Side-chain edits in a minibinder against Dnd system-associated protein 4

The site on Dnd system-associated protein 4 posed a mixed chemical problem. Its largely helical surface set leucines, methionines and aromatic rings among acidic and amide side chains, so a binder had to cover nonpolar patches while leaving the polar groups a partner or access to water.

Target sequence: MAKRSVRRDSTQDHMYTALKEDAQLFETYKDAFMAALLFGYSNERRKKVKPGPEILLGIFSEQDLQFMKLIMHLENTFERFSIENDSEDESDVTLENYDIIEEYAAGGLDALYQELEMFLTDPESAQNAYLDLMLKYEQKEFNTEDLINELPFN

Starting binder, a helical design of 87 residues: MKELVKELAAQFAPFAGDGTALKKLAKRKGEGKEEIIKEAIELANEGLNDILELVEIPEEEKEEIKELVEKILEKRKKVLEKIREVL

This is the structural model for those sequences.
């Protein structure tokens, strides 16, 4: 049976409420989940999930789902890259393991909340802190030529 | 390839999706600023799609990979320019 939802960590409900309801950083819980996922993946933060409230996969945009698939691809194996969705093959969907998505979202939410909690006094303060956090992350240096050169020869 | 794709995806991840926080910030800054942010988000989403294409290229095709990576990084630079224009 194909998985139809992702689960939020049950211990994190107050963090979602603070970020989405109180600070108004996000319109929906799926937006908060995606932000946590991206922040967690970017900062290599993940943890085991205590099953909590579900978000149906149908709520996520196609690009959200493709980014989840990219993460699952990168974290499974280099050789598994069979997650090309040229077709609507149901077996490809059932092979996807969303546990890693849930784990990165859970770890990422802890990290994101830790960075923002001092600024959640009002929506404007929270929005400025969120933008500052995202721009600070963009200043991270990396060298793509070194990474390309590390790829195997023939 | 995993590390290359991860680093490139991380560079666009804060701006991908619907960009809710950035859109709200741009609304506070003014009407013309919101359109600039919408353009930045669209460009970032194009960059993410390019990254998805990158994983389709055989690793031995280093020149093809390099060309697509350069295209992706140009889009990132333009996204950042648009964000700074709003601030």
């Amino acid at each position: 049976m194909a998985k139809r939802s992702v689960r939020r960590d049950s211990t994190q409900d107050h963090m979602y409420t603070a970020l989405k309801e109180d600070a108004q950083l996000f319109e929906t819980y799926k937006d908060a989940f995606m932000a946590a996922l991206l922040f967690g993946y970017s900062n290599e933060r993940r943890k085991k999930v205590k099953p909590g409230p579900e978000i149906l996969l149908g709520i996520f945009s196609e690009q959200d789902l493709q980014f989840m698939k990219l993460i699952m691809h990168l974290e499974n194996t280099f050789e598994r890259f069979s997650i090309e969705n040229d077709s609507e093959d149901e077996s490809d969907v059932t092979l996807e393991n969303y546990d890693i998505i849930e784990e990165y979202a859970a770890g990422g939410l802890d990290a994101l909340y830790q960075e923002l909690e001092m600024f959640l006094t009002d929506p404007e303060s929270a929005q400025n802190a969120y933008l500052d956090l995202m721009l600070k992350y963009e200043q991270k240096e990396f060298n793509t030529e070194d990474l390309i050169n590390e790829l195997p020869f023939n | 390839m995993k590390e290359l794709v991860k680093e490139l995806a991380a560079q666009f991840a804060p701006f991908a999706g619907d960009g809710t926080a950035l859109k709200k910030l741009a609304k506070r800054k003014g009407e013309g600023k919101e359109e600039i942010i919408k353009e930045a988000i669209e460009l970032a989403n194009e960059g993410l799609n390019d990254i998805l294409e990158l994983v389709e290229i055989p690793e031995e095709e280093k020149e093809e990979i390099k060309e697509l990576v350069e295209k992706i990084l140009e889009k990132r630079k333009k996204v950042l320019e648009k964000i700074r224009e709003v601030l």

All structures and changes in binding were predicted, and none was measured. Every edit was made in the binder, and each variant was built on and compared with the best design so far.

Variant 1. With phenylalanine in place of Leu4 and leucine in place of Phe15, computed binding was about the same. In helix 1, Leu4 had packed against target Leu147 and Ile148, and the ring met Leu147 and Leu151 instead, plausibly an even trade of nonpolar contacts. Neither residue at position 15 touched the target consistently. Both edits were dropped.

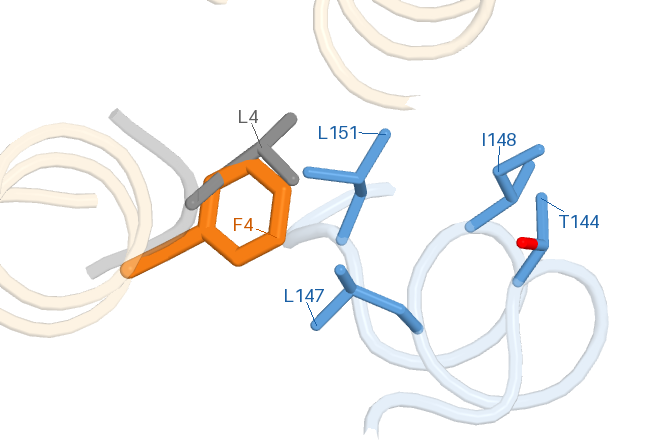
Phenylalanine (orange) in place of Leu4 (gray), with target Leu147, Ile148 and Leu151 (blue). Only one of the repeated predictions is pictured each time, with dashes for its possible hydrogen bonds; the discussion ignores those that don't recur across predictions.

Variant 2. Arginine in place of Ala10, methionine in place of Leu48 and alanine in place of Val55 together boosted predicted binding. In helix 1, position 10 kept target Ser42 but lost Tyr137. In helix 3, position 48 kept target Phe67 but lost Gln63, and position 55 drew back from Leu70. Binder Ile83 gained packing against target Leu135. These contacts did not clearly explain the gain, and no edit could be credited alone. All three were carried forward.

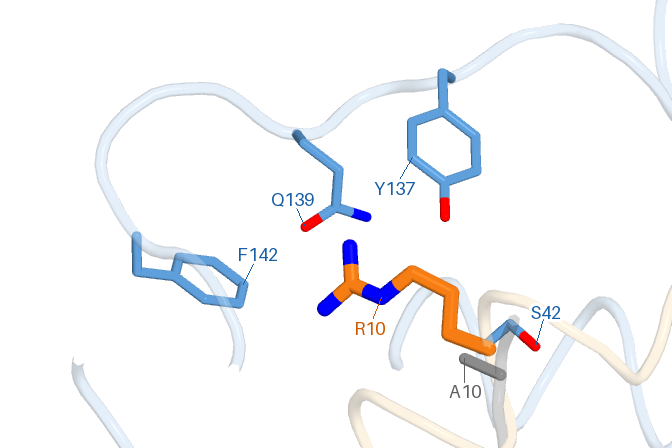
Arginine in place of Ala10, with target Ser42, Tyr137, Gln139 and Phe142.

Variant 3. For lysine in place of Arg76, the prediction was essentially flat. The helix 4 arginine had only grazed target Tyr137, and lysine only grazed Phe142. Keeping the charge at such a loosely engaged position probably changed little, although binder Ala13 and Pro14 lost some packing. Arg76 stayed.

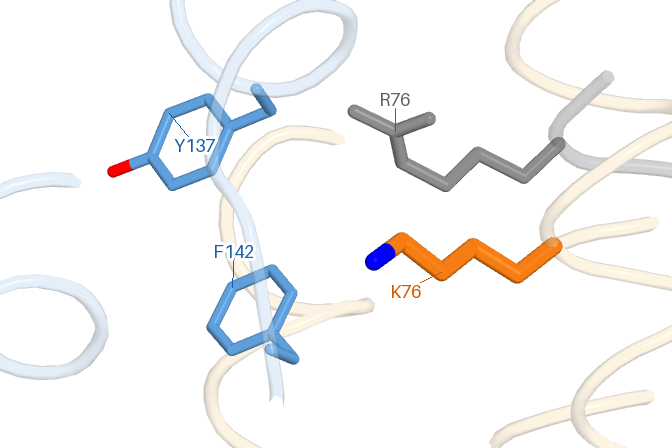
Lysine in place of Arg76, with target Tyr137 and Phe142.

Variant 4. With glutamine in place of Arg28, modelled affinity stayed about level. From helix 2, arginine had formed a salt bridge with target Glu124 and a hydrogen bond to Gln127, whereas glutamine merely brushed Gln127. Those bonds apparently added little, perhaps because water competed for the same groups. The edit was not kept.

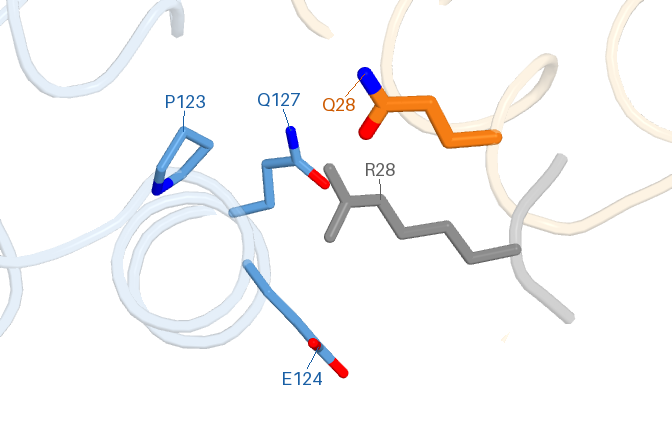
Glutamine in place of Arg28, with target Pro123, Glu124 and Gln127.

Variant 5. Isoleucine in place of Lys62 brought no appreciable change in predicted binding. This helix 4 position exchanged contact with target Phe153 for Leu151, suggesting that lysine's carbon chain and a branched hydrocarbon served similarly beside this nonpolar loop. Lys62 remained.

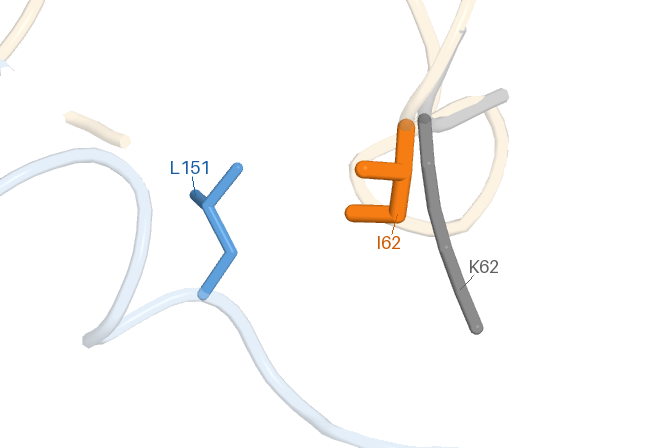
Isoleucine in place of Lys62, with target Leu151 and the old binder laid onto the new pose.

Variant 6. Isoleucine in place of Arg76 was predicted to leave binding much as it was. Arginine's faint contact with target Tyr137 disappeared, and isoleucine found no lasting partner. Taken with the lysine variant, this suggested that the position then contributed little, charged or not. The edit was set aside.

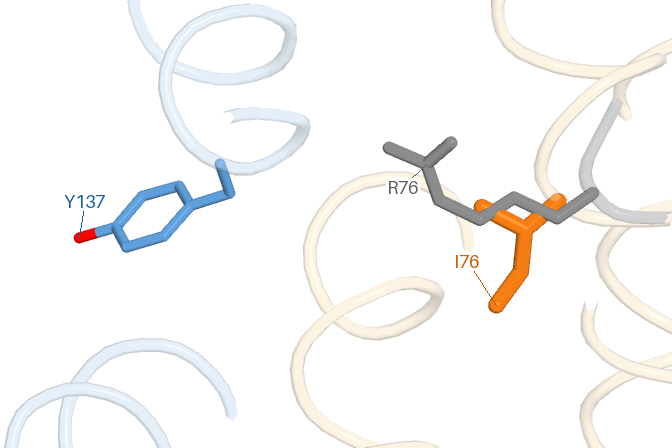
Isoleucine in place of Arg76, with target Tyr137.

Variant 7. With arginine in place of Lys2, serine in place of Glu7 and methionine in place of Glu59, computed binding hardly moved. In helix 1, position 2 lost its salt bridge to target Glu75 and most of its packing, and position 7 loosened against target Phe142 and Leu147. The loop methionine settled against target Pro152, which glutamate had only skimmed. Binder Arg10 picked up a salt bridge to target Glu75, so gains may have offset losses. None of the edits was kept.

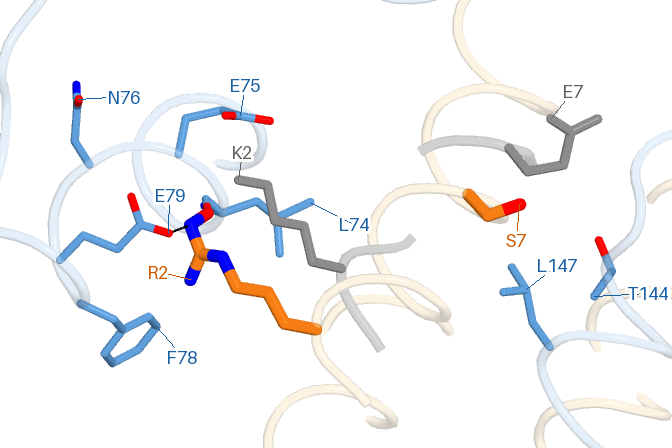
Arginine in place of Lys2 and serine in place of Glu7, with target Leu74, Glu75, Phe78, Thr144 and Leu147.

Variant 8. Swapping in leucine in place of Asn49 did not noticeably alter predicted binding. This helix 3 position gave up a hydrogen bond to target Gln63 for packing against Gln66 and Phe67, apparently an exchange of similar worth. Asn49 was retained.

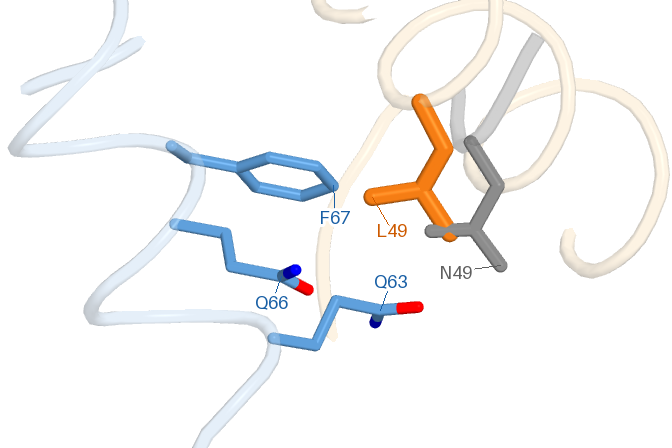
Leucine in place of Asn49, with target Gln63, Gln66 and Phe67.

Variant 9. For leucine in place of Lys24 and valine in place of Ile83, the prediction was roughly flat. Position 24 in helix 2 moved from target Gln127 to Glu27, while the shorter valine in helix 4 lost target Leu135. Neither original contact seemed essential, though opposing effects could have cancelled. Both edits were dropped.

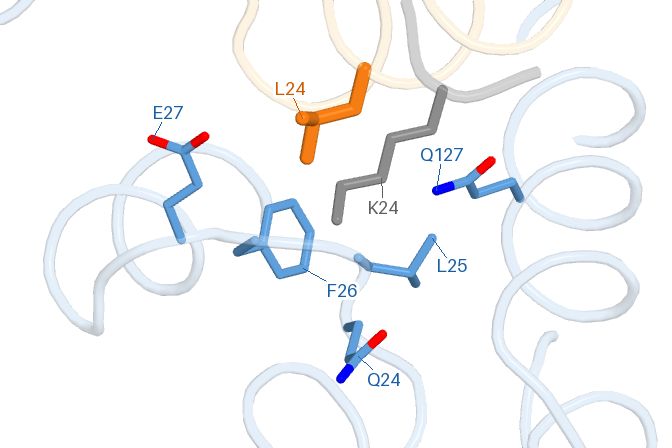
Leucine in place of Lys24, with target Gln24, Glu27 and Gln127.

Variant 10. With asparagine in place of both Lys6 and Lys24, and glutamine in place of Leu73, modelled affinity fell. Lys6 in helix 1 had packed against target Tyr41 and formed a salt bridge with Glu44; asparagine hydrogen-bonded to Tyr41 and touched Leu74 but lost the bridge. Position 24 left target Gln127 for a hydrogen bond to the backbone of target Gln24. In helix 4, position 73 traded packing against target Thr144 for a hydrogen bond. The new bonds may not have repaid the loss of positive charge and nonpolar surface, but no edit could be blamed alone. All were discarded.

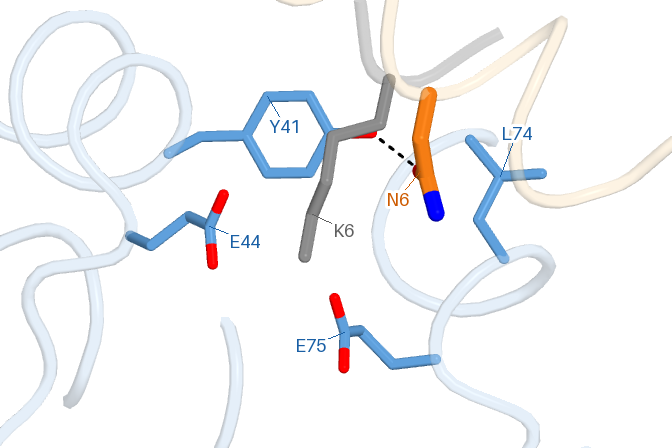
Asparagine in place of Lys6, with target Tyr41, Glu44, Leu74 and Glu75.

Variant 11. Serine in place of Leu52 produced little change in predicted binding. The helix 3 leucine had rested against target Gln66, Phe67 and Leu70, while serine scarcely reached Leu70. Binder Leu4 and Lys6 gained packing, but the contacts did not fully explain why the loss was tolerated. Leu52 stayed.

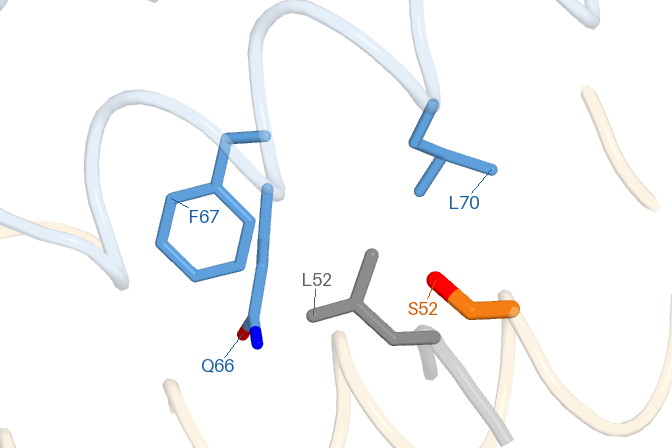
Serine in place of Leu52, with target Gln66, Phe67 and Leu70.

Variant 12. Valine in place of Leu25 and methionine in place of Leu80 were together predicted to strengthen binding. In helix 2, valine kept target Leu131 and added Gln127. In helix 4, leucine had hardly reached target Leu135, whereas methionine packed against it and Glu138. The longer, flexible chain may have fitted better, but its share was not isolated, and binder Arg10 and Lys24 also gained hydrogen bonds to the target backbone. Both edits were carried forward.

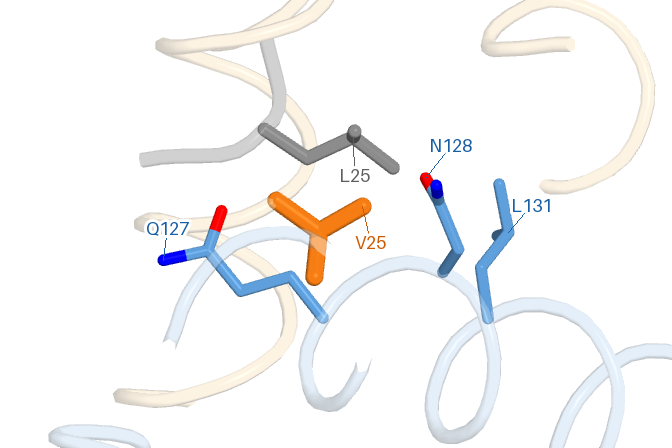
Valine in place of Leu25, with target Gln127, Asn128 and Leu131.

Variant 13. With methionine in place of Pro14, computed binding was about the same. Methionine kept this helix 1 position's contacts with target Ser42, Met134 and Tyr137, added Phe39, and hydrogen-bonded through its backbone to Ser42. Binder Phe15 lost its packing against target Tyr137, which may have cancelled the benefit. Pro14 remained.

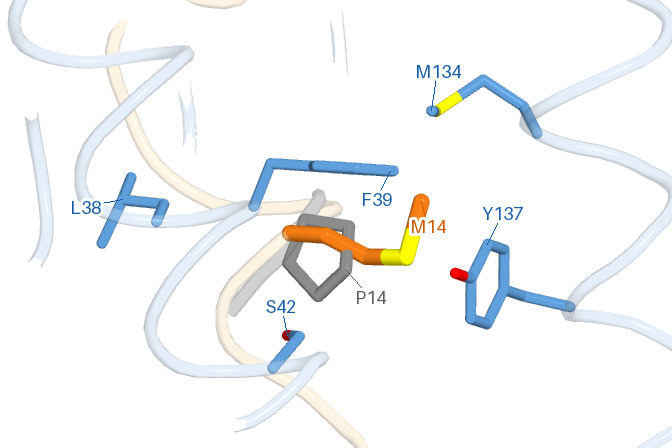
Methionine in place of Pro14, with target Phe39, Ser42, Met134 and Tyr137.

Variant 14. Introduced alone, valine in place of Ile83 left predicted binding essentially unaltered. Both side chains packed against target Leu135 in this background, so isoleucine's extra carbon appeared dispensable, consistent with variant 9. The edit was not kept.

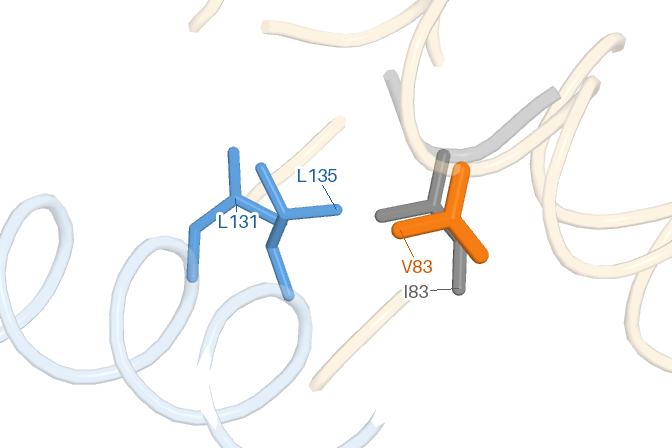
Valine in place of Ile83, with target Leu131 and Leu135.

Variant 15. For isoleucine in place of Ala9, predicted binding was up by a large margin. The helix 1 alanine had made only glancing contact with target Tyr41 and Leu74, while isoleucine packed against Leu38, Tyr41 and Phe67. It probably filled a nonpolar hollow that a methyl group could not. The pose also shifted: binder Lys2 replaced Lys6 in the salt bridge to target Glu75, and binder Arg10 let go of target Tyr41. Some of the gain may therefore have come from reseating the binder. The edit was kept.

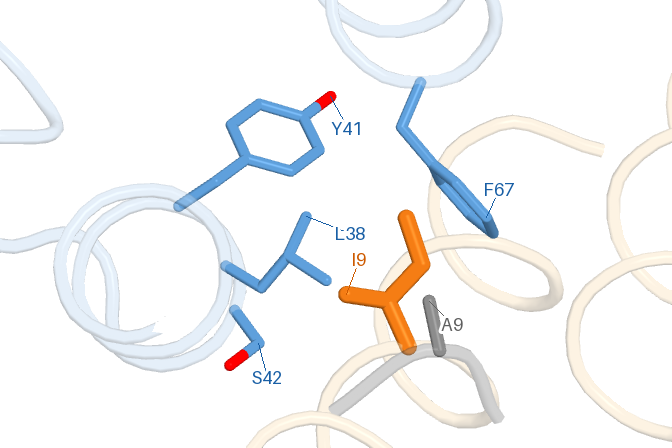
Isoleucine in place of Ala9, with target Leu38, Tyr41, Ser42 and Phe67 and the old binder laid onto the new pose.

Variant 15 was the best design overall, predicted to bind far better than the start, with a confidently modelled interface. It carried the new residues Ile9, Arg10, Val25, Met48, Ala55 and Met80.

Final sequence: MKELVKELIRQFAPFAGDGTALKKVAKRKGEGKEEIIKEAIELANEGMNDILELAEIPEEEKEEIKELVEKILEKRKKVMEKIREVL

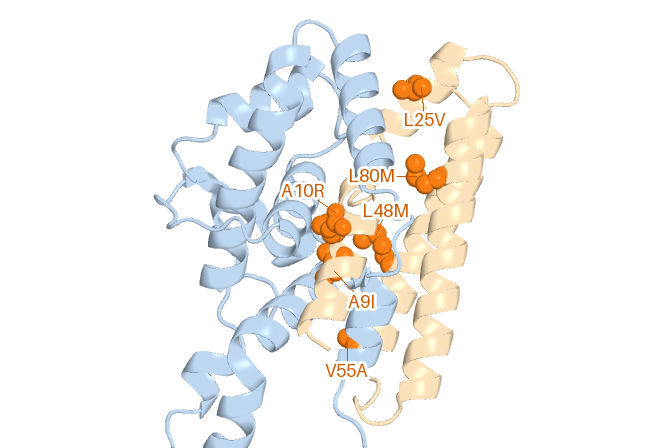
The final complex, with the target pale blue, the binder pale orange and side chains differing from the start as orange spheres.

The predictions most clearly favored a larger, branched nonpolar side chain at binder position 9, against target Leu38, Tyr41 and Phe67. They also favored Arg10, Met48 and Ala55 as one group and Val25 and Met80 as another, with the flexible methionines meeting target Phe67 and Leu135. In the final model, further nonpolar packing joined binder Leu4, Ile65 and Val69 to the patch of target Leu147, Ile148 and Leu151. Binder Lys2, Lys6, Arg28 and Arg84 paired with target Glu75, Glu44, Glu124 and Glu138, respectively, although not every bridge appeared necessary and Arg84 was never varied.

The predictions argued against replacing Lys6, Lys24 and Leu73 together with neutral amides. They were largely indifferent to the single edits at binder positions 14, 28, 49, 52, 62, 76 and 83, so an added contact was not enough in itself. What they favored was a binder that filled the hollow beside target Phe67 while keeping its other nonpolar packing and positive charge near the target's acidic groups.